# Nanobody mutations at the surface of a DUF4373 protein

The target was a DUF4373 domain-containing protein from Coriobacteriia, possibly a single domain of a longer chain. Its binding site spanned helices and loops, with acidic side chains and exposed backbone beside a hydrophobic patch.

Target sequence: MAKITQADIEDAAKNPLKYFSHDSHAAEDTKCRRLLRRCGMEGYGRWWRLCELLAAEDGHRVSVADAEDEELLAESLSFDGTDELGAFLITLTDCGLISMPGDGFISAQLVTEASLYFGKKRASGGKGGSNRGSKGA

Starting nanobody (VHH) sequence: EVQLVESGGGVVQPGGSLRLSCAASGFTFRVSPMAWYRQAAGIERELIASINFFSYPIYVDSVKGRFTISRDNSENTMYLQMNSLRAEDTGLYYCARRSSRSSEYDYWGQGTLVTVSS

Structure prediction before any mutation:
Amino acid sequence: MAKITQADIEDAAKNPLKYFSHDSHAAEDTKCRRLLRRCGMEGYGRWWRLCELLAAEDGHRVSVADAEDEELLAESLSFDGTDELGAFLITLTDCGLISMPGDGFISAQLVTEASLYFGKKRASGGKGGSNRGSKGA
Amino acid sequence: EVQLVESGGGVVQPGGSLRLSCAASGFTFRVSPMAWYRQAAGIERELIASINFFSYPIYVDSVKGRFTISRDNSENTMYLQMNSLRAEDTGLYYCARRSSRSSEYDYWGQGTLVTVSS
């Protein structure tokens, strides 16, 4: 039986996800309840759209490092301007839903955990598992 | 009305330090990307540092490691800490606000003068 290292799992986990689990009770989580109180269902919808963007991104991080990156993300989340994006991302951070480790990129633990789950499957599957999401389109 | 007021400029010897402040009013500072520009005599204004709404800084190469941009959102104030100053840093220093609708800077202060001379 071939040994799978943690490094193998982490490398495979960087690959884009075509899908990931959405807990049917997600809105009851304390962090999501905080978001719903502050931003309503519209903010909750944008949160899940951001999770989709993160999951589909190689490395599962999106940039807000410069003006163009901010503008592109604002468009992807259907904001009219970067001021609305900024207020939303600050709110997500305050709710504990995203992190910004100081290099101009954002990530979410929810997507990180999903990526590690699929990274283990991809590393274990070797020859076929990493492309299942792509083929399911 | 949007207002940006710079302060902290002065005369300093090479190798010295200065801290510039930009007091902002008339807009939601917390979500506004901000920048410092400088203008030496006879030269166009140049961007030297910017900071986004998450306080992530970007610097031009000539000031990296010597200058630190920061912001205090509770005081609506942006700062520029300038260390290891050189004669070439002499100029008028402006703060600027970036538009929420484009990559352009749409409001500017009147500037504060920094002179580095022996």
């Amino acid at each position: 039986m071939a040994k799978i290292t943690q490094a193998d799992i982490e490398d495979a986990a960087k690959n884009p996800l075509k899908y990931f689990s959405h807990d049917s009770h997600a809105a009851e989580d304390t962090k999501c309840r905080r978001l719903l109180r502050r931003c309503g269902m519209e903010g909750y919808g944008r949160w899940w759209r951001l999770c989709e963007l993160l999951a589909a991104e190689d490395g599962h991080r999106v940039s807000v490092a410069d003006a163009e990156d901010e503008e592109l993300l604002a468009e992807s989340l259907s904001f009219d301007g970067t001021d609305e994006l900024g207020a939303f991302l600050i709110t997500l951070t305050d709710c504990g839903l995203i992190s910004m480790p100081g290099d101009g990129f954002i990530s979410a633990q929810l997507v990180t955990e999903a990526s590690l789950y699929f990274g283990k499957k991809r590393a274990s599957g070797g020859k076929g598992g990493s492309n299942r999401g792509s083929k399911g389109a | 009305e949007v207002q940006l007021v710079e302060s902290g400029g002065g005369v300093v010897q090479p190798g010295g330090s200065l801290r510039l402040s930009c007091a902002a009013s008339g807009f939601t500072f917390r979500v506004s990307p901000m920048a410092w520009y400088r203008q030496a005599a006879g030269i166009e204004r140049e961007l030297i540092a910017s900071i986004n709404f998450f306080s992530y800084p970007i610097y031009v190469d000539s000031v990296k490691g010597r200058f630190t941009i920061s912001r205090d959102n509770s005081e609506n104030t942006m700062y520029l800490q300038m260390n290891s100053l050189r004669a070439e840093d002499t100029g008028l220093y402006y703060c600027a606000r970036r538009s929420s609708r484009s990559s352009e800077y749409d409001y500017w202060g009147q500037g504060t003068l920094v002179t580095v001379s022996s």

In the starting binder, CDR1 lay against target Asp83, Ala87 and Ile90. The aromatic residues of CDR2 covered the area around target Val64, Leu89 and Gly102, while CDR3 reached target Glu70, Glu71 and Thr82. Numbering is sequential along each chain.

All structures and binding outcomes came from computation, not measurement. Each trial mutated the best design so far, called the template, and was compared with it.

## Trial 1: S100N

With S100N in place, predicted binding was about the same as for the template, which was kept. In CDR3, Ser100 touched target Asp83 and formed a backbone-to-backbone hydrogen bond with Thr82. Asparagine preserved these, reached target Gly81 and added hydrogen bonds to the Thr82 and Asp83 backbone, without evident benefit.

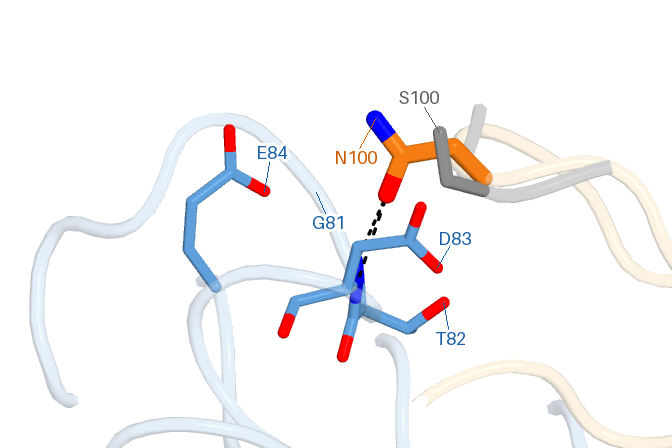
S100N beside target Gly81, Thr82 and Asp83, with the old side chain gray, the new one orange and target residues blue. In every panel, a dashed line is a polar contact in that particular model; the text goes by what most predictions agree on, which may be fewer bonds.

## Trial 2: R30S and S103T

R30S and S103T made what was predicted to be a better binder. In CDR1, Arg30 had rested against target Ile90, which serine only grazed. In CDR3, Thr103 kept the backbone hydrogen bond to target Glu71 and gained contact with Ala67, plausibly through its extra methyl group. Their separate contributions were unresolved, and both mutations entered the template.

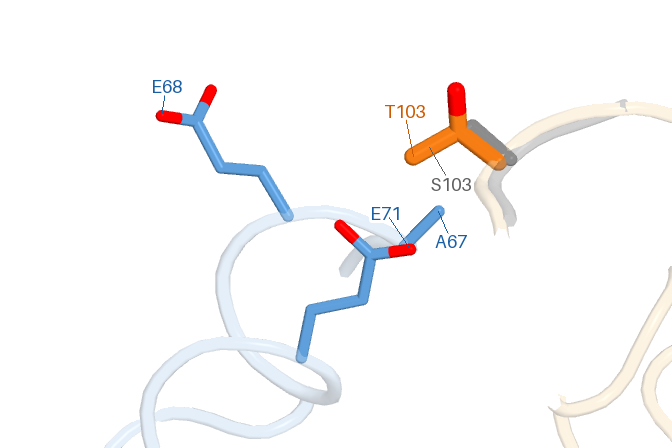
S103T with target Ala67, Glu68 and Glu71.

## Trial 3: F53Y

For F53Y, the predicted outcome was a loss of affinity. Phe53 in CDR2 lay against target Glu70, Gly86 and Leu89, and tyrosine lost the Leu89 contact. Binder Phe54 also shifted from target Val64 to Ile90, and binder Arg101 left target Asp80. The added hydroxyl may have been hard to accommodate on this partly nonpolar surface. Phenylalanine was retained.

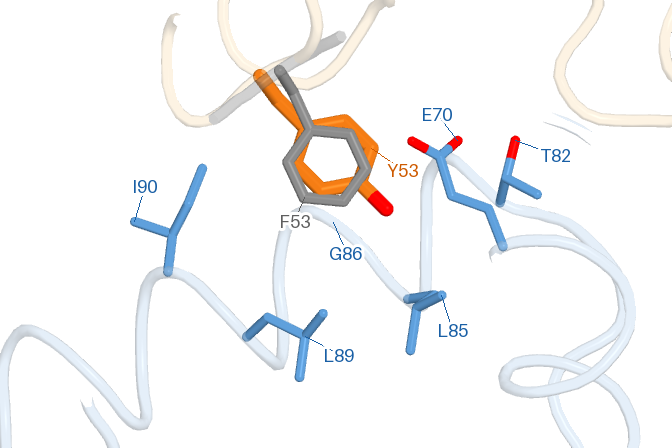
F53Y with target Glu70, Leu85, Gly86 and Leu89.

## Trial 4: V31T, F53H and T103P

The computed binding outlook for V31T, F53H and T103P was strongly negative. No reliable complex emerged, and the template stood. Val31 in CDR1 had contacted target Asp83, Gly86 and Ala87, near binder Phe53, and both positions became more polar. Proline also removed the backbone NH at position 103, whose backbone had bonded to target Glu71. Any of these changes could have contributed.

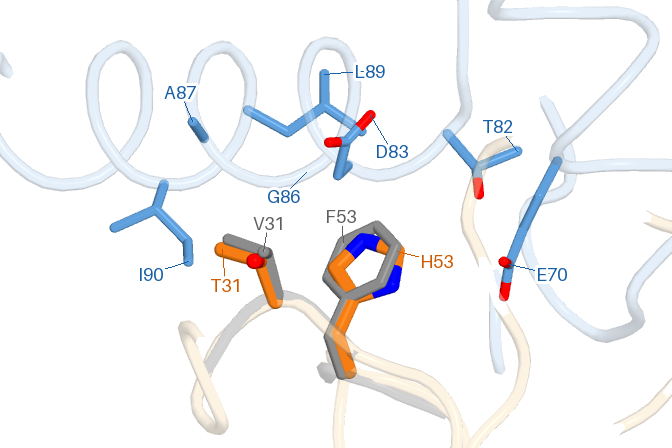
F53H and V31T overlaid on the template's pose, with target Glu70, Asp83, Gly86 and Leu89.

## Trial 5: F53L

In the F53L variant, modelled recognition of the target was far poorer, and the binder could not be placed with confidence. Leucine is hydrophobic but lacks the flat ring that had met target Glu70, Gly86 and Leu89, suggesting that shape mattered as well as nonpolar character. The mutation was dropped.

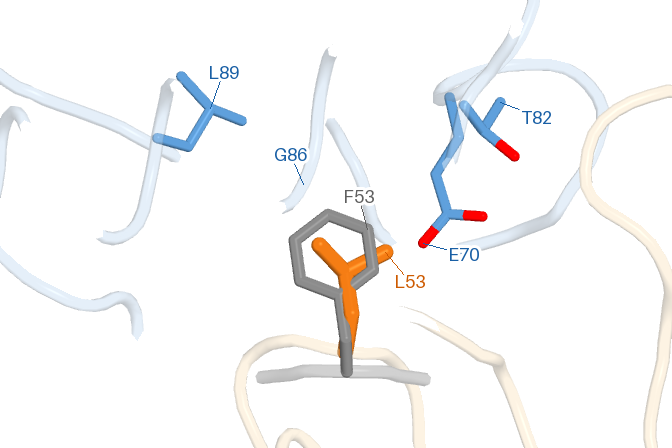
F53L with target Glu70, Thr82, Gly86 and Leu89.

## Trial 6: P33R, P57A and I58S

With P33R, P57A and I58S in place, predicted binding was stronger, and all three were carried forward. Pro33 in CDR1 had only brushed target Glu70. Arginine formed a salt bridge with it, hydrogen-bonded to the Ala65 backbone and lay along Asp66 and Ala67, a good chemical match for this acidic stretch. Binder Arg98 also gained a hydrogen bond to the target backbone at Ala67, and binder Ser100 did likewise at Thr82 and Asp83.

In CDR2, position 57 had no stable target contact before or after, and position 58 remained marginal. The contacts pointed to Arg33, but the trial did not isolate it.

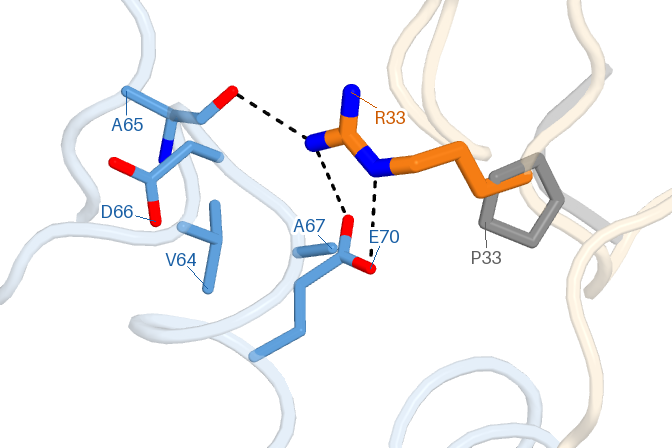
P33R with target Ala65, Asp66, Ala67 and Glu70.

## Trial 7: V31G, F53H and T103P

V31G, F53H and T103P gave a binder expected to be much poorer, with no dependable placement on the target. Glycine removed the side chain that had covered target Asp83, Gly86 and Ala87, and histidine offered Leu89 a smaller, polar ring. Proline replaced a threonine that in this template touched target Ala67 and Glu68. The effects could not be separated, and none of the mutations was kept.

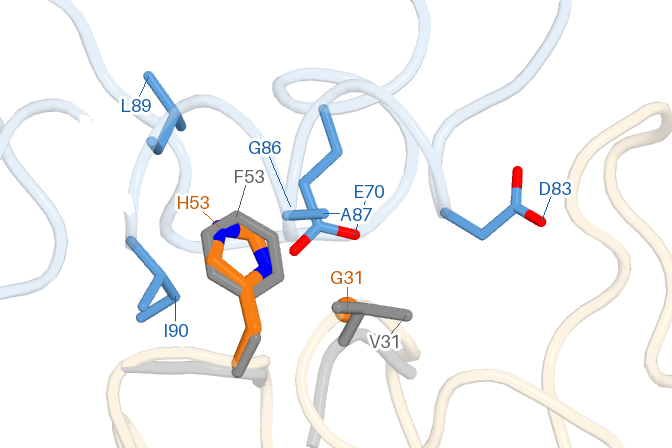
F53H and V31G with target Glu70, Asp83, Gly86, Ala87 and Leu89.

## Trial 8: R33N, Y56E and S58R

For R33N, Y56E and S58R, the prediction was a large loss of affinity. The binding mode became uncertain, and the variant was discarded. Asparagine could not reproduce the Arg33 salt bridge to target Glu70. Tyr56 in CDR2 had covered target Ala65 and the Gly102–Gly104 loop, where glutamate might be repelled by Asp103. Arg58 added bulk where serine had scarcely reached target Ala65.

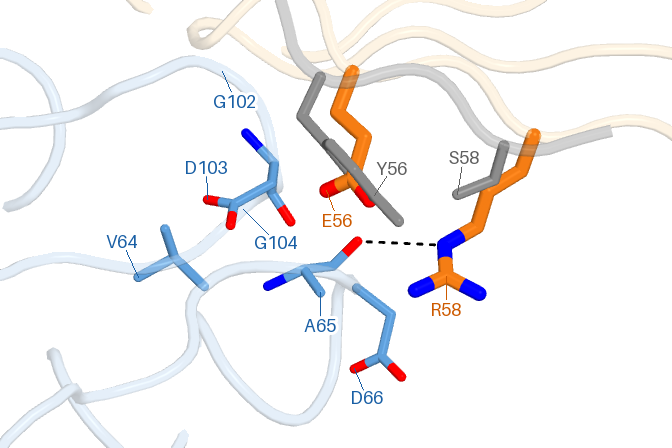
Y56E and S58R with target Ala65, Asp66, Gly102, Asp103 and Gly104.

## Trial 9: R33G, F54D and S58I

The modelled binding outlook for R33G, F54D and S58I was sharply unfavorable, with no credible complex, so the template was unchanged. Glycine removed the side chain paired with target Glu70. Aspartate introduced a charge where Phe54 in CDR2 had met the nonpolar target residues Val64, Leu89, Met100 and Ile106. Either seemed a likelier cause than restoring the peripheral Ile58.

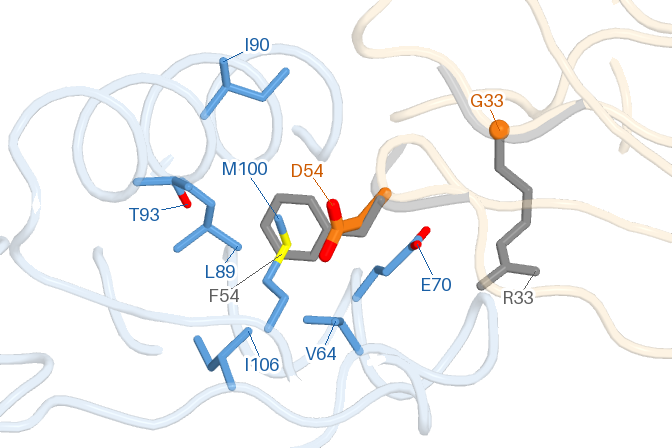
F54D and R33G overlaid on the template's pose, with target Val64, Glu70, Leu89 and Met100.

## Trial 10: R33K

In the R33K variant, predicted recognition was far poorer, and no well-defined pose was found. Lysine kept the charge but lacked the branched guanidinium group, which probably let arginine engage target Glu70 and the Ala65 backbone together. Earlier designs had docked with proline here, however, so the lost bonds did not fully explain so large a drop. Arg33 stayed.

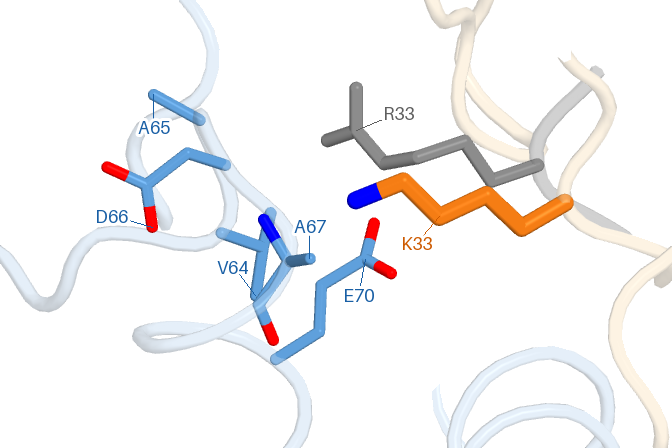
R33K with target Ala65, Asp66, Ala67 and Glu70.

## Trial 11: F54A

With F54A in place, computed binding was stronger, and the variant became the template. Phe54 had contacted target Val64, Leu89, Met100 and Ile106, whereas alanine kept only Met100. Its binder neighbors gained, however: Phe53 reached target Val64 and Leu85, and Asn52 recovered a hydrogen bond to target Glu70. Removing the ring may have let CDR2 settle more closely.

The gain came although binder Arg98 lost its hydrogen bond to the target Ala67 backbone and binder Thr103 lost contact with target Glu68.

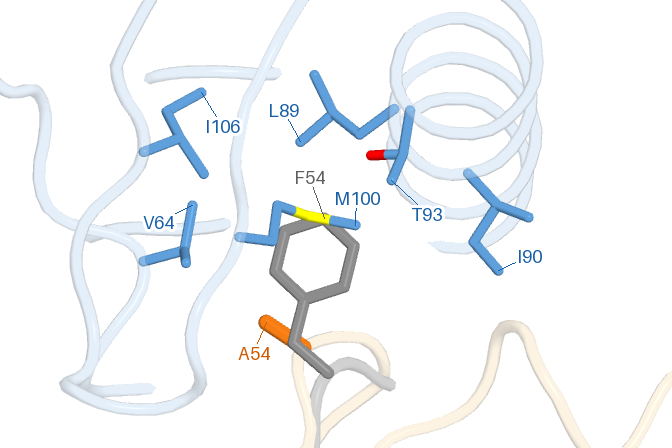
F54A with target Val64, Leu89, Met100 and Ile106.

## Trial 12: F53T

F53T yielded a far poorer predicted binder that lacked a trustworthy pose, and it was not kept. Phe53 by now contacted target Val64, Glu70, Leu85, Gly86, Leu89 and Met100. A short, polar threonine presumably could not span this largely hydrophobic surface.

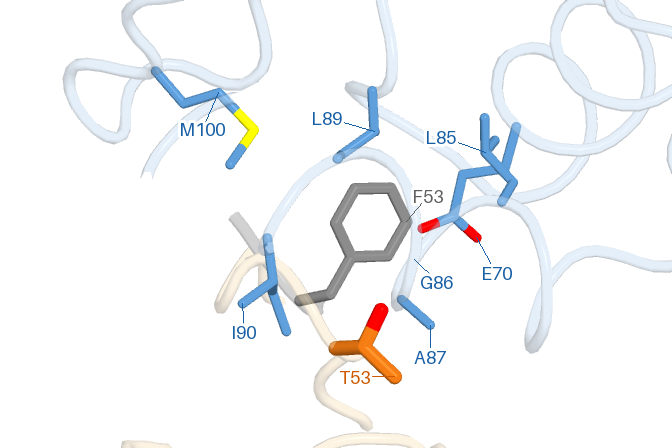
F53T with target Glu70, Leu85, Gly86, Leu89 and Met100.

## Trial 13: R33K, S100V and R101L

For R33K, S100V and R101L, a large loss of affinity was predicted, and the complex was unresolved. Valine removed the Ser100 hydroxyl that bonded to the backbone of target Thr82 and Asp83, and leucine removed a positive charge beside target Asp80. R33K alone had been very damaging in an earlier template, so the cost of the CDR3 mutations remained unknown. All were dropped.

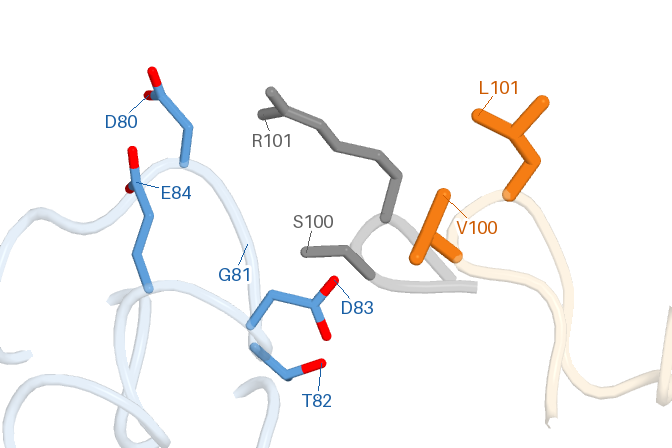
S100V and R101L with target Asp80, Gly81, Thr82 and Asp83.

## Trial 14: S55Y

The predicted binding outlook for S55Y was neutral. Serine and tyrosine at this CDR2 position both made only glancing contact with target Gly102, so the larger ring apparently found no useful surface. The template kept Ser55.

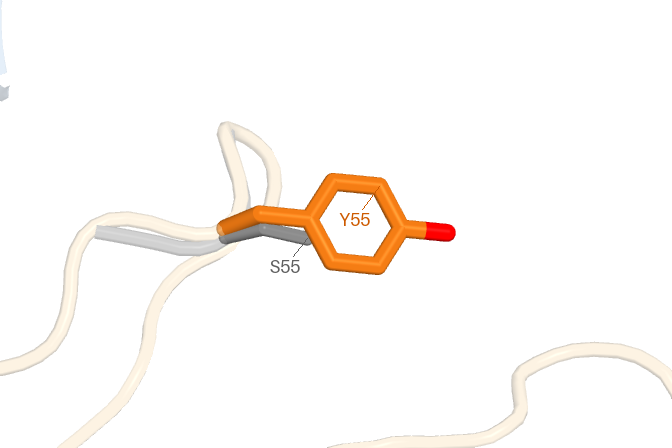
S55Y, with no target residue near enough to be drawn.

## Trial 15: S30V, F53T and S100R

In the variant carrying S30V, F53T and S100R, modelled recognition was much poorer, without a convincing docked arrangement. Ser30 had only skimmed target Ile90, while arginine put a long side chain where Ser100 had fitted against target Thr82 and Asp83. F53T had already caused a large predicted loss by itself and could account for the result. The template was retained.

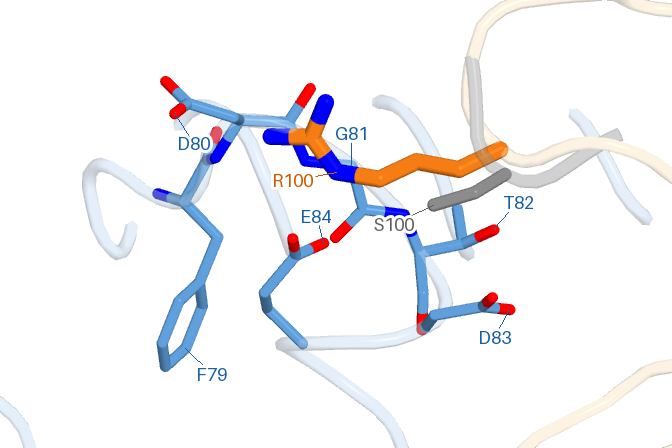
S100R overlaid on the template's pose, with target Asp80, Thr82, Asp83 and Glu84.

## Trial 16: F53V, Y56M and S100P

With F53V, Y56M and S100P in place, binding was predicted to be far weaker. The variant had no reliable orientation and was set aside. It lacked both the ring facing target Leu89 and the ring lying on the target Gly102–Gly104 loop. Proline also removed the hydroxyl and backbone NH of Ser100, probably disrupting hydrogen bonding around target Thr82. No single cause was isolated.

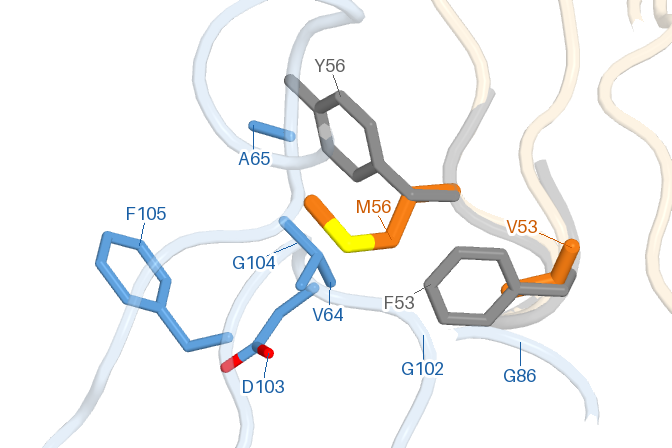
F53V and Y56M overlaid on the template's pose, with target Val64, Ala65, Gly86 and Asp103.

## Trial 17: S32K, R33Y and N52R

S32K, R33Y and N52R produced a binder expected to be far poorer, with no settled pose, and none was adopted. Ser32 in CDR1 had hardly touched target Asp83. Tyrosine gave up the Arg33 salt bridge, and arginine replaced the compact Asn52 that had hydrogen-bonded to target Glu70 and the Val64 backbone. Crowding or lost bonds may have outweighed any attraction from the added positive charge.

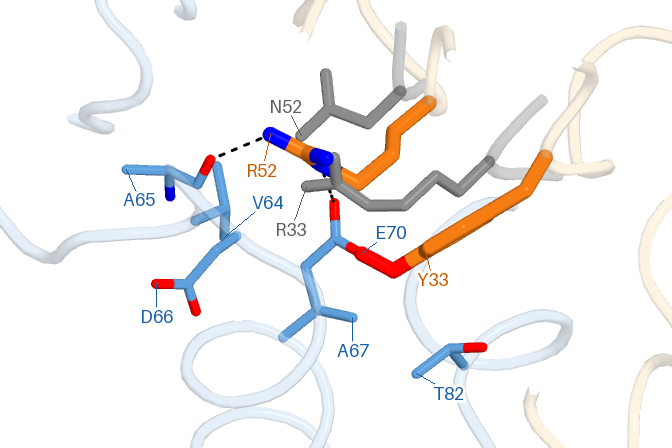
R33Y and N52R with target Val64, Ala65, Asp66 and Glu70.

## The final design and what the target favored

The best design came from trial 11 and carried R30S, P33R, F54A, P57A, I58S and S103T. It was predicted to bind far better than the starting nanobody, and its interface was modelled with confidence.

Final sequence: EVQLVESGGGVVQPGGSLRLSCAASGFTFSVSRMAWYRQAAGIERELIASINFASYASYVDSVKGRFTISRDNSENTMYLQMNSLRAEDTGLYYCARRSSRSTEYDYWGQGTLVTVSS

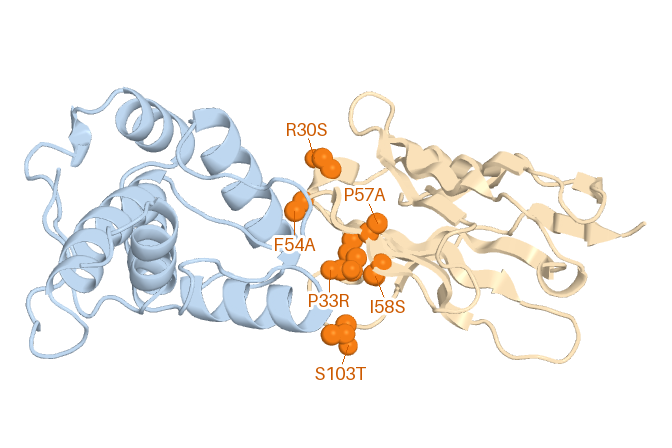
The final complex, with the target pale blue, the binder pale orange and side chains that differ from the start as orange spheres.

The predictions favored phenylalanine at binder position 53, against the hydrophobic patch around target Val64, Leu85 and Leu89, with a small alanine beside it at 54. They also favored arginine at 33, which joined binder Asn52 and Arg98 around target Glu70.

Supporting contacts came from binder Val31 on the helix bearing target Ala87, binder Tyr56 on the glycine-rich target loop, and binder Thr103 near target Ala67 and Glu71, although these positions were changed only in combination. A small polar residue, serine or asparagine, suited binder position 100 against the backbone of target Thr82 and Asp83.

The clearest changes to avoid were replacements of Phe53, even by tyrosine or leucine, and lysine in place of Arg33. Acidic residues at 54 or 56 and prolines at 100 or 103 were suspect but never tested alone, and extra bulk at 55 brought nothing. Overall, the predictions favored close fit and well-placed hydrogen bonds over size or charge alone.